# Side-chain replacements in a minibinder against a Planctomycetia recombinase

The target is a recombinase from Planctomycetia, possibly a single domain of it.

Target sequence: MSLKVVLTHLAEYDLMNAGDWYQERAGGGFKFASRVREALEQVGAMPEIHPVVHADVRRGRIRGYPYLFYYRVRTDRVEVIAILHGRRSDDAWEARL

Starting binder sequence: ITEEQRKEIEELVEQLEEIAAEVIASGSDSELARRIKRVVFLAIRAVYLSYATGKIDETSEEEYQKIVSELSEALEEAEELFEEFLEELEEEEQ

The two are predicted to dock like this:
Amino acid sequence: MSLKVVLTHLAEYDLMNAGDWYQERAGGGFKFASRVREALEQVGAMPEIHPVVHADVRRGRIRGYPYLFYYRVRTDRVEVIAILHGRRSDDAWEARL
Amino acid sequence: ITEEQRKEIEELVEQLEEIAAEVIASGSDSELARRIKRVVFLAIRAVYLSYATGKIDETSEEEYQKIVSELSEALEEAEELFEEFLEELEEEEQ
Repeated sequence: MSLKVVLTHLAEYDLMNAGDWYQERAGGGFKFASRVREALEQVGAMPEIHPVVHADVRRGRIRGYPYLFYYRVRTDRVEVIAILHGRRSDDAWEARL
Repeated sequence: ITEEQRKEIEELVEQLEEIAAEVIASGSDSELARRIKRVVFLAIRAVYLSYATGKIDETSEEEYQKIVSELSEALEEAEELFEEFLEELEEEEQ
């Protein structure tokens, strides 16, 4: 049974910022969006596929891009809290907890 | 929306992105080049979040038709401007 996947407001902001960046420089921001979609569908179907990296937060990678996403599994949903470039420090998403 | 309808949106966006990619690759910073990139950017940005999150699958048939109409109009405009852009580049290479 697949869980609904939702993004926090800050995670949505992360996604739009990354998309804008790729669109302006490479003209291919929608390919990034499709890889994000792929990643979210996967964790909706298999919420525990990625390891826990802090408390109840799990971390996956956006395939083909240097971006990581961080999520928590709730009773009724997967909650994505951040989508950040892999060079960002853990402080960037830990502050959102 | 259905999977076929989602793929139609994907195809329209891919065509828009191909035009923008060609303009970016040209290295041109002309007014026409900037206008093409803006038309493409705004059209794609309008559907970006819903597509990436999968929320677009939950849109109504009416909203789907509006999305396709807006992307199609942007693509027509981008294609027309791109033809002018190619003529502009040929003139600059004289």

All structures and binding outcomes here are a model's predictions, and none has been measured experimentally.

## The binder's helices and target M16 to R37

The mutant F41→Y/Y48→F/L49→I leaves computed binding about unchanged from the starting design, which remains the running best. All three replacements lie in binder helix 2. Y41 gains a hydrogen bond to target D20 but leaves Q23, F48 loses its contacts with target G29 and F30, and I49 trades target E12 for M16. These changes may offset one another, or each may matter little.

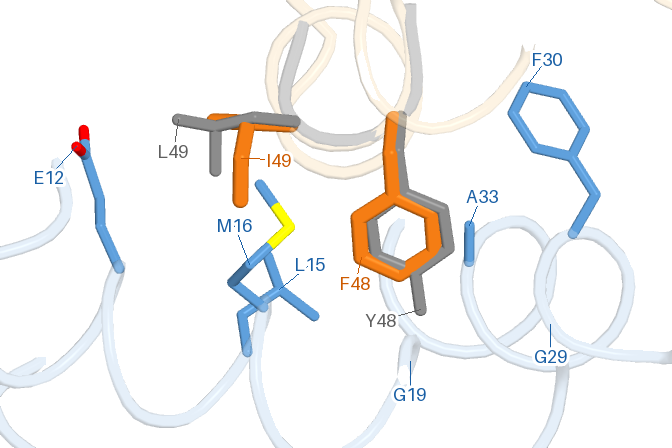
Y48→F and L49→I near target L15, M16, G29 and F30, with old side chains in gray, new ones in orange and target residues in blue. These views use one predicted model apiece and draw its polar contacts as dashes; the text goes by what most predictions agree on, which may be fewer bonds.

With R45→Y, also in helix 2, the binder is far less likely to bind, by the model, which can no longer place it reliably. Arginine here lies against target M16 and forms a salt bridge with D20. Tyrosine offers neither the charge nor the flexibility, which probably explains why the replacement is rejected.

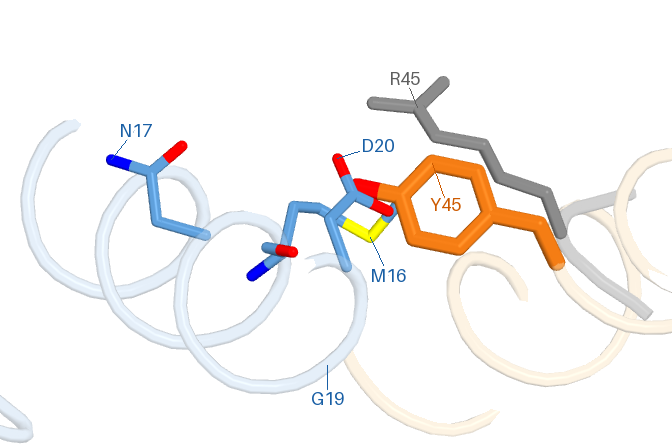
R45→Y, laid onto the earlier design's pose, beside target M16 and D20.

E17→D, in helix 1, is predicted to strengthen binding and becomes the running best. The glutamate hydrogen-bonds to the backbone of target G29 and F30, where a helix begins. The aspartate instead bonds to the backbone of G28 in the preceding loop, and binder Y48 gains a bond to the target A33 backbone. The shorter acid may let the binder sit more comfortably against this turn.

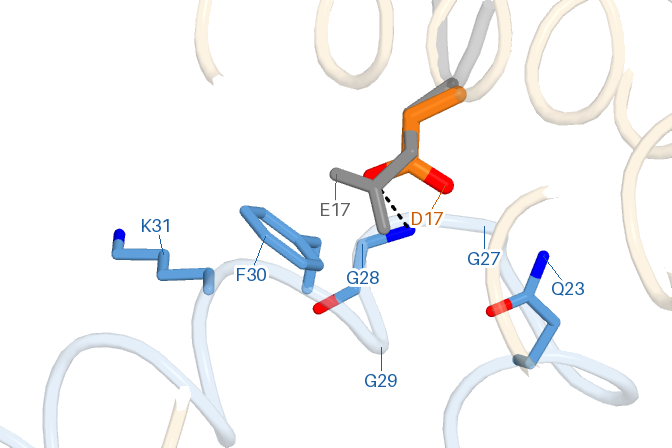
E17→D beside target G28, G29 and F30.

Computed binding goes down with Y51→F in helix 2, which is set aside. Tyrosine spans target F30, A33, S34 and R37, whereas phenylalanine packs only against F30, though the backbone hydrogen bond to R37 survives. Binder Y48 also exchanges its bonds to target G29 and A33 for one to L15. The hydroxyl seems to help hold the ring along the target helix.

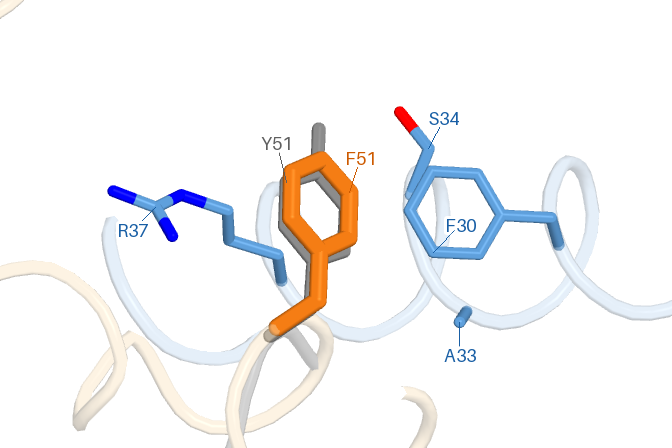
Y51→F with target F30, A33, S34 and R37.

The mutant I24→Y/V40→R/R45→F is far inferior by the score, has no dependable pose and is dropped. In the running best, binder I24 rests on target A26, V40 grazes Q23, and R45 pairs with D20. Losing that salt bridge could be enough, as R45→Y suggests, but the other two enlargements may contribute.

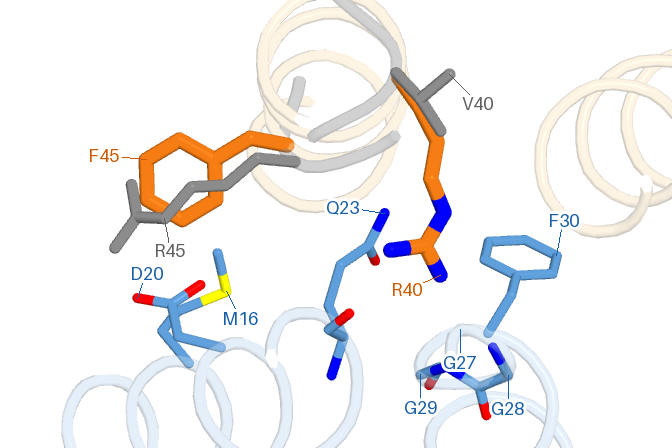
R45→F and V40→R, laid onto the earlier design's pose, near target M16, D20 and Q23.

Y48→F alone makes no appreciable difference to predicted binding and is not kept. The ring still covers target L15, M16, G19, G29 and A33, and touches F32 instead of F30. Its hydrogen bonds to the target G29 and A33 backbone are gone, so this position appears to depend more on nonpolar packing than on the hydroxyl.

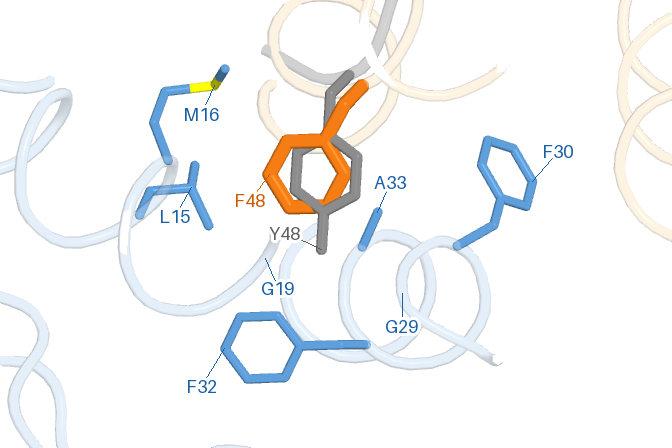
Y48→F among target L15, M16, G19, G29, F32 and A33.

For V13→G/Y48→M, computed binding goes up sharply, and the mutant becomes the running best. In helix 1, G13 gives up most of valine's contact with target F30. M48 keeps target M16, G19, G29 and A33 while releasing L15 and F30. Binder E10 and D17 now pack against F30, and D17 bonds to the target G29 backbone. Removing bulk may let the helices settle around F30, with flexible methionine suiting the shallow, glycine-lined surface, but neither replacement can be credited alone.

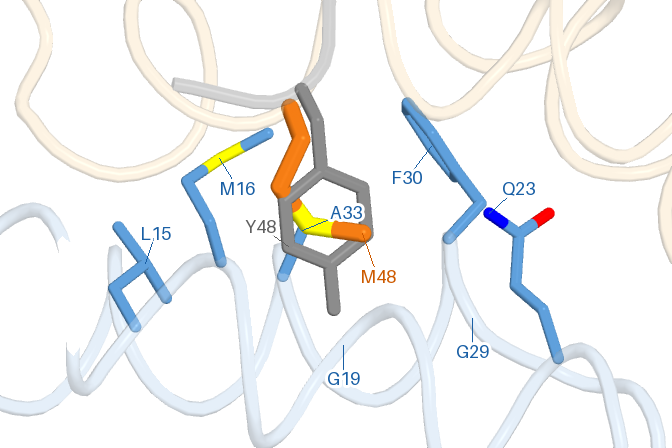
Y48→M against target M16, G19, G29 and A33.

## The flanks and the end of helix 2

The mutant A20→M/E22→R/V68→Y is superior by the score and takes over as the running best. M20, in helix 1, brushes target Q23 and G27, where alanine made no lasting contact, and binder I44 gains packing against target G29. Positions 22 in helix 1 and 68 in helix 3 stay clear of the target before and after. These small changes in contact do not identify the source of the gain.

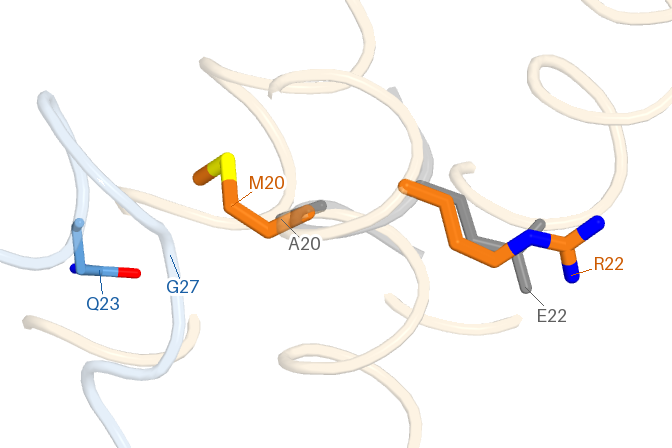
A20→M and E22→R, with target Q23 and G27.

R45→E/M48→L/A52→L is predicted to weaken binding severely, leaving no reliable pose, and is discarded. Glutamate puts a negative charge where arginine paired with target D20. Branched leucine may also fit poorly over target G19 and G29 at position 48, or crowd target L15, A33 and V36, which surround the small A52. Charge repulsion is plausible, but the effects cannot be separated.

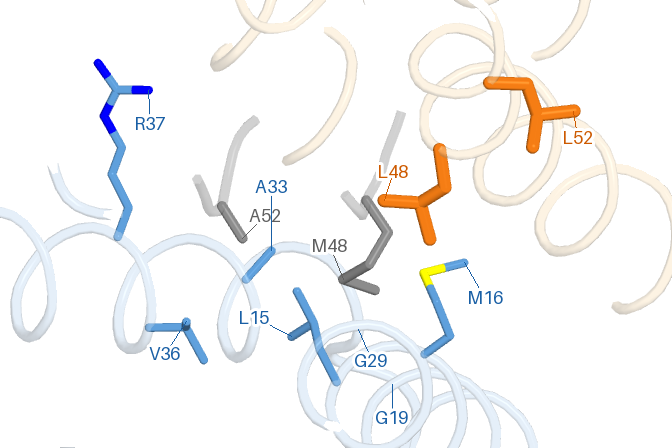
M48→L and A52→L, laid onto the earlier design's pose, near target L15, G19, A33 and V36.

Computed binding falls steeply with M20→F/T53→L, so neither replacement is retained. F20 packs more fully than methionine, against target Q23, A26 and G27, while L53 touches target L7 as threonine did. Binder D17 trades its bond to target G29 for bonds to Q23 and G28, and binder F41 and I44 lose interactions with Q23. The rigid ring may disturb its neighbours, although L53 could share responsibility.

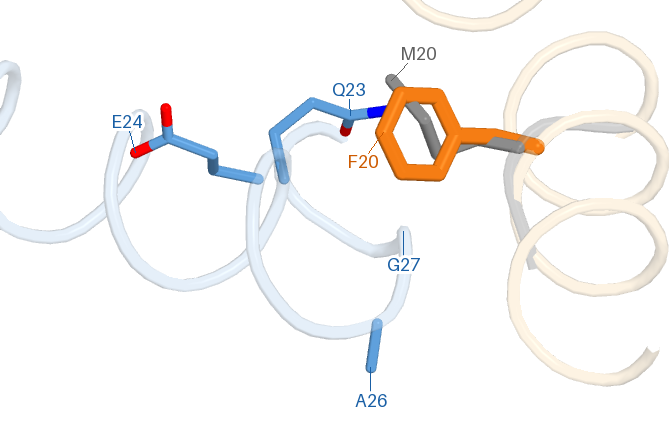
M20→F beside target Q23, A26 and G27.

The mutant V40→E/A52→K is much less likely to bind, by the model, and is not carried forward. The pose shifts: K52 leaves alanine's site among target L15, A33 and V36 for a salt bridge with E12, and E40 skims target F30 rather than Q23. Binder E10 gains a salt bridge with target R37, but binder R45 stops packing against target D20. The new charge pairs apparently cannot compensate for the displaced fit.

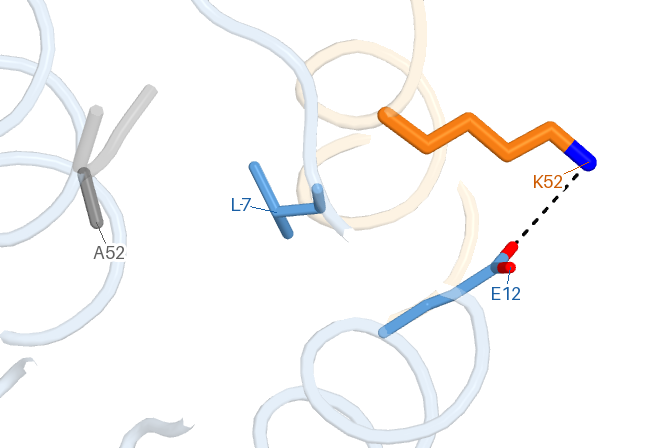
A52→K near target L7 and E12, with the old binder laid onto the new pose.

G54→Y, in the loop after helix 2, is inferior by the score and is rejected. Glycine lightly touches target R37, whereas tyrosine finds no stable partner. A new salt bridge from binder R6 to target E41 does not rescue the mutant. The contacts explain little, though the loop may need glycine's backbone freedom.

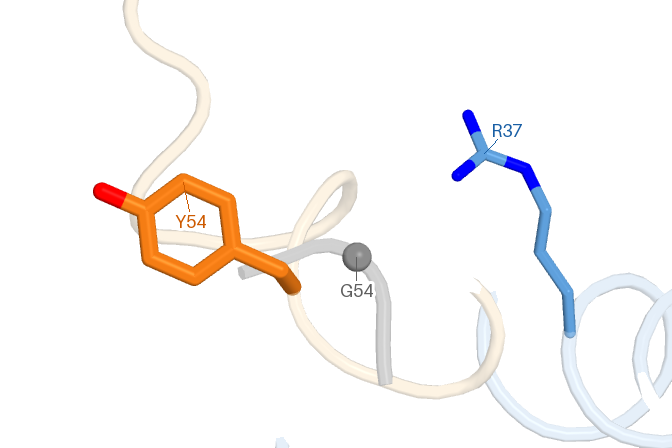
G54→Y near target R37.

## Helix 1 and target F30

E10→R leaves predicted binding essentially level, and the running best stands. Both side chains lie against target F30, which suggests that their aliphatic stems matter more than their charge.

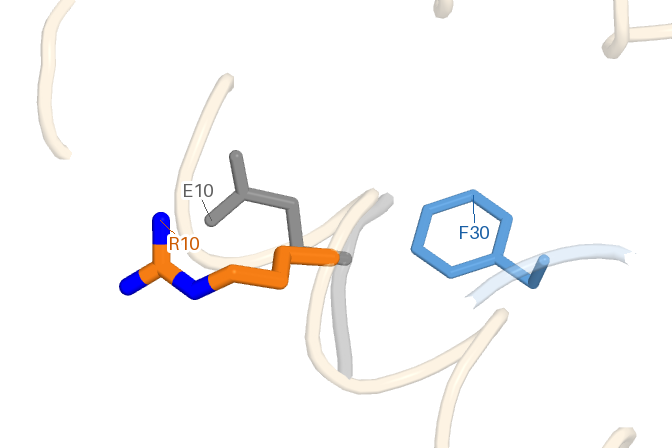
E10→R beside target F30.

The model likewise sees little change with I9→V, which is not adopted. Isoleucine and valine both only graze target F30, so the missing carbon probably contributes little to the interface.

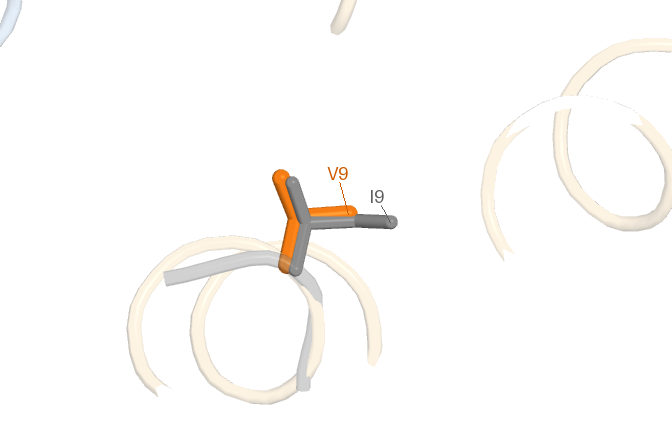
I9→V, with no target residue close enough to be drawn.

With I9→W/V40→H, computed binding goes down markedly, and the mutant is dropped. W9 gains no firmer contact with target F30, while H40 packs against target Q23, which valine only brushed. Binder D17 loses its hydrogen bond to target G29, F41 its backbone bond to Q23, and R45 its packing against D20. Added bulk at either position may unsettle these central contacts.

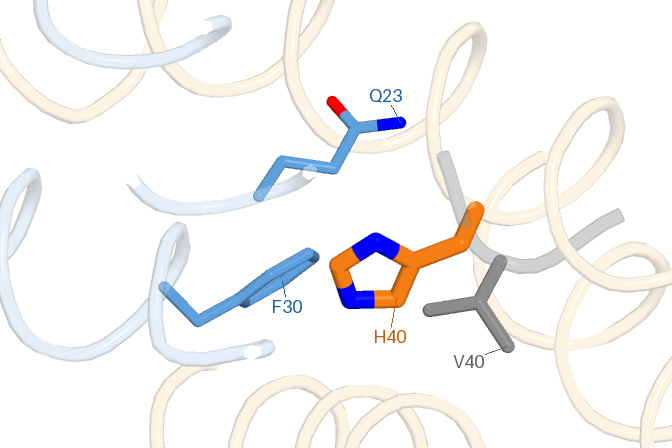
V40→H near target Q23 and F30.

D17→E, which restores the starting residue, is predicted to weaken binding greatly, so aspartate stays. Both acids hydrogen-bond to the backbone of target G29, F30 and K31, where exposed amides at a helix start suit a carboxylate. With glutamate, however, binder I24, I44 and M48 lose contact with target R25, G29 and A33, respectively. The extra methylene may hold the binder slightly away, consistent with the earlier gain from E17→D.

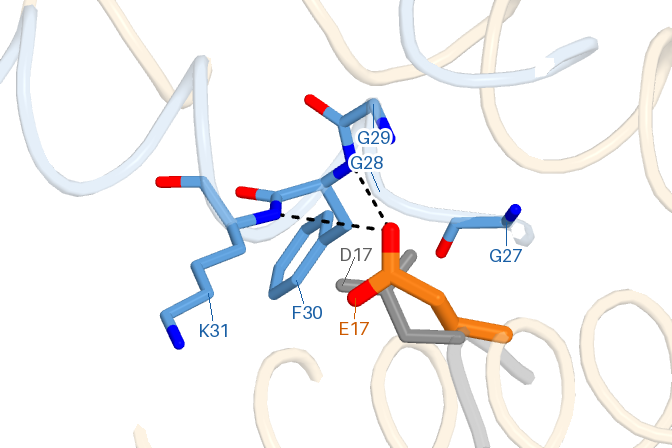
D17→E beside target G28, G29, F30 and K31.

## Helix 2 and target D20 to E24

F41→H scores about level with the running best and does not replace it. Histidine preserves the packing against target D20, Q23 and E24 and adds a hydrogen bond to D20, but the backbone bond to Q23 disappears. A polar ring seems acceptable on this polar surface.

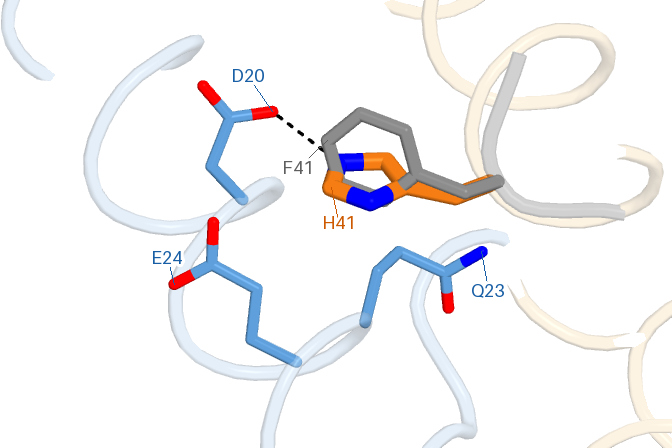
F41→H with target D20, Q23 and E24.

F41→Y also leaves computed binding about where it was, and phenylalanine stays. Tyrosine bonds to target D20 and keeps the backbone bond to Q23, but loses contact with E24. As with histidine, the added bond brings no evident benefit, perhaps because it competes with water.

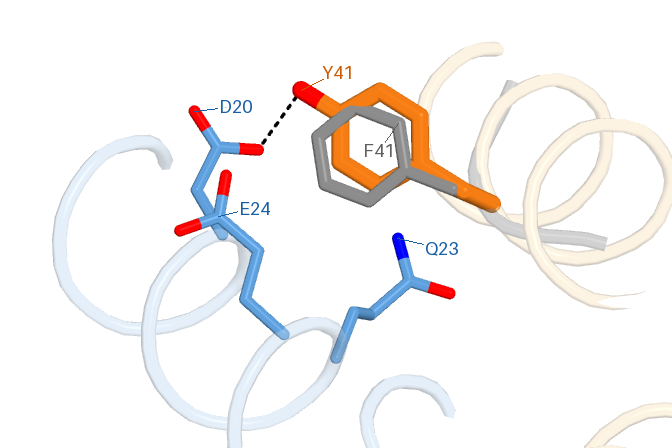
F41→Y with target D20, Q23 and E24.

## The interface as a whole

The overall best design carries V13→G/E17→D/A20→M/E22→R/Y48→M/V68→Y. It is far superior to the starting design by the score, and its interface is predicted with confidence.

Final binder sequence: ITEEQRKEIEELGEQLDEIMARVIASGSDSELARRIKRVVFLAIRAVMLSYATGKIDETSEEEYQKIYSELSEALEEAEELFEEFLEELEEEEQ

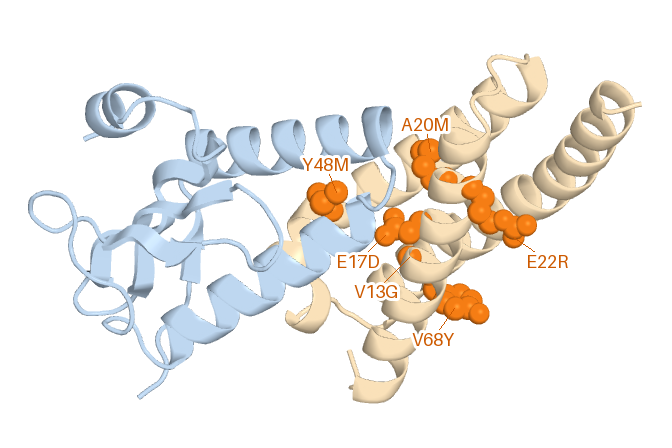
The final complex, with the target in pale blue, the binder in pale orange and the side chains that differ from the start as orange spheres.

The predictions favor a short acid at binder position 17, facing the backbone of target G29 to K31, and arginine at 45, paired with target D20. Target F30 is best surrounded by binder E10, D17, I44, V47 and Y51, with tyrosine preferred to phenylalanine at 51. Binder position 48 suits a nonpolar side chain over target M16, G19, G29 and A33, and methionine does best there in combination with G13. Alanine at 52 appears to fit the small space by target L15, A33 and V36. Position 41 accepts several rings, and position 10 either charge.

The predictions disfavor replacing R45, lengthening D17 or substituting tyrosine for G54. Larger or charged residues at binder positions 40 and 52, and large rings at 9, 20 and 24, also warrant caution, although these appear only in combined mutants. Overall, the model prefers a close fit around target G28 to F30 over extra bulk or additional polar bonds at the edges.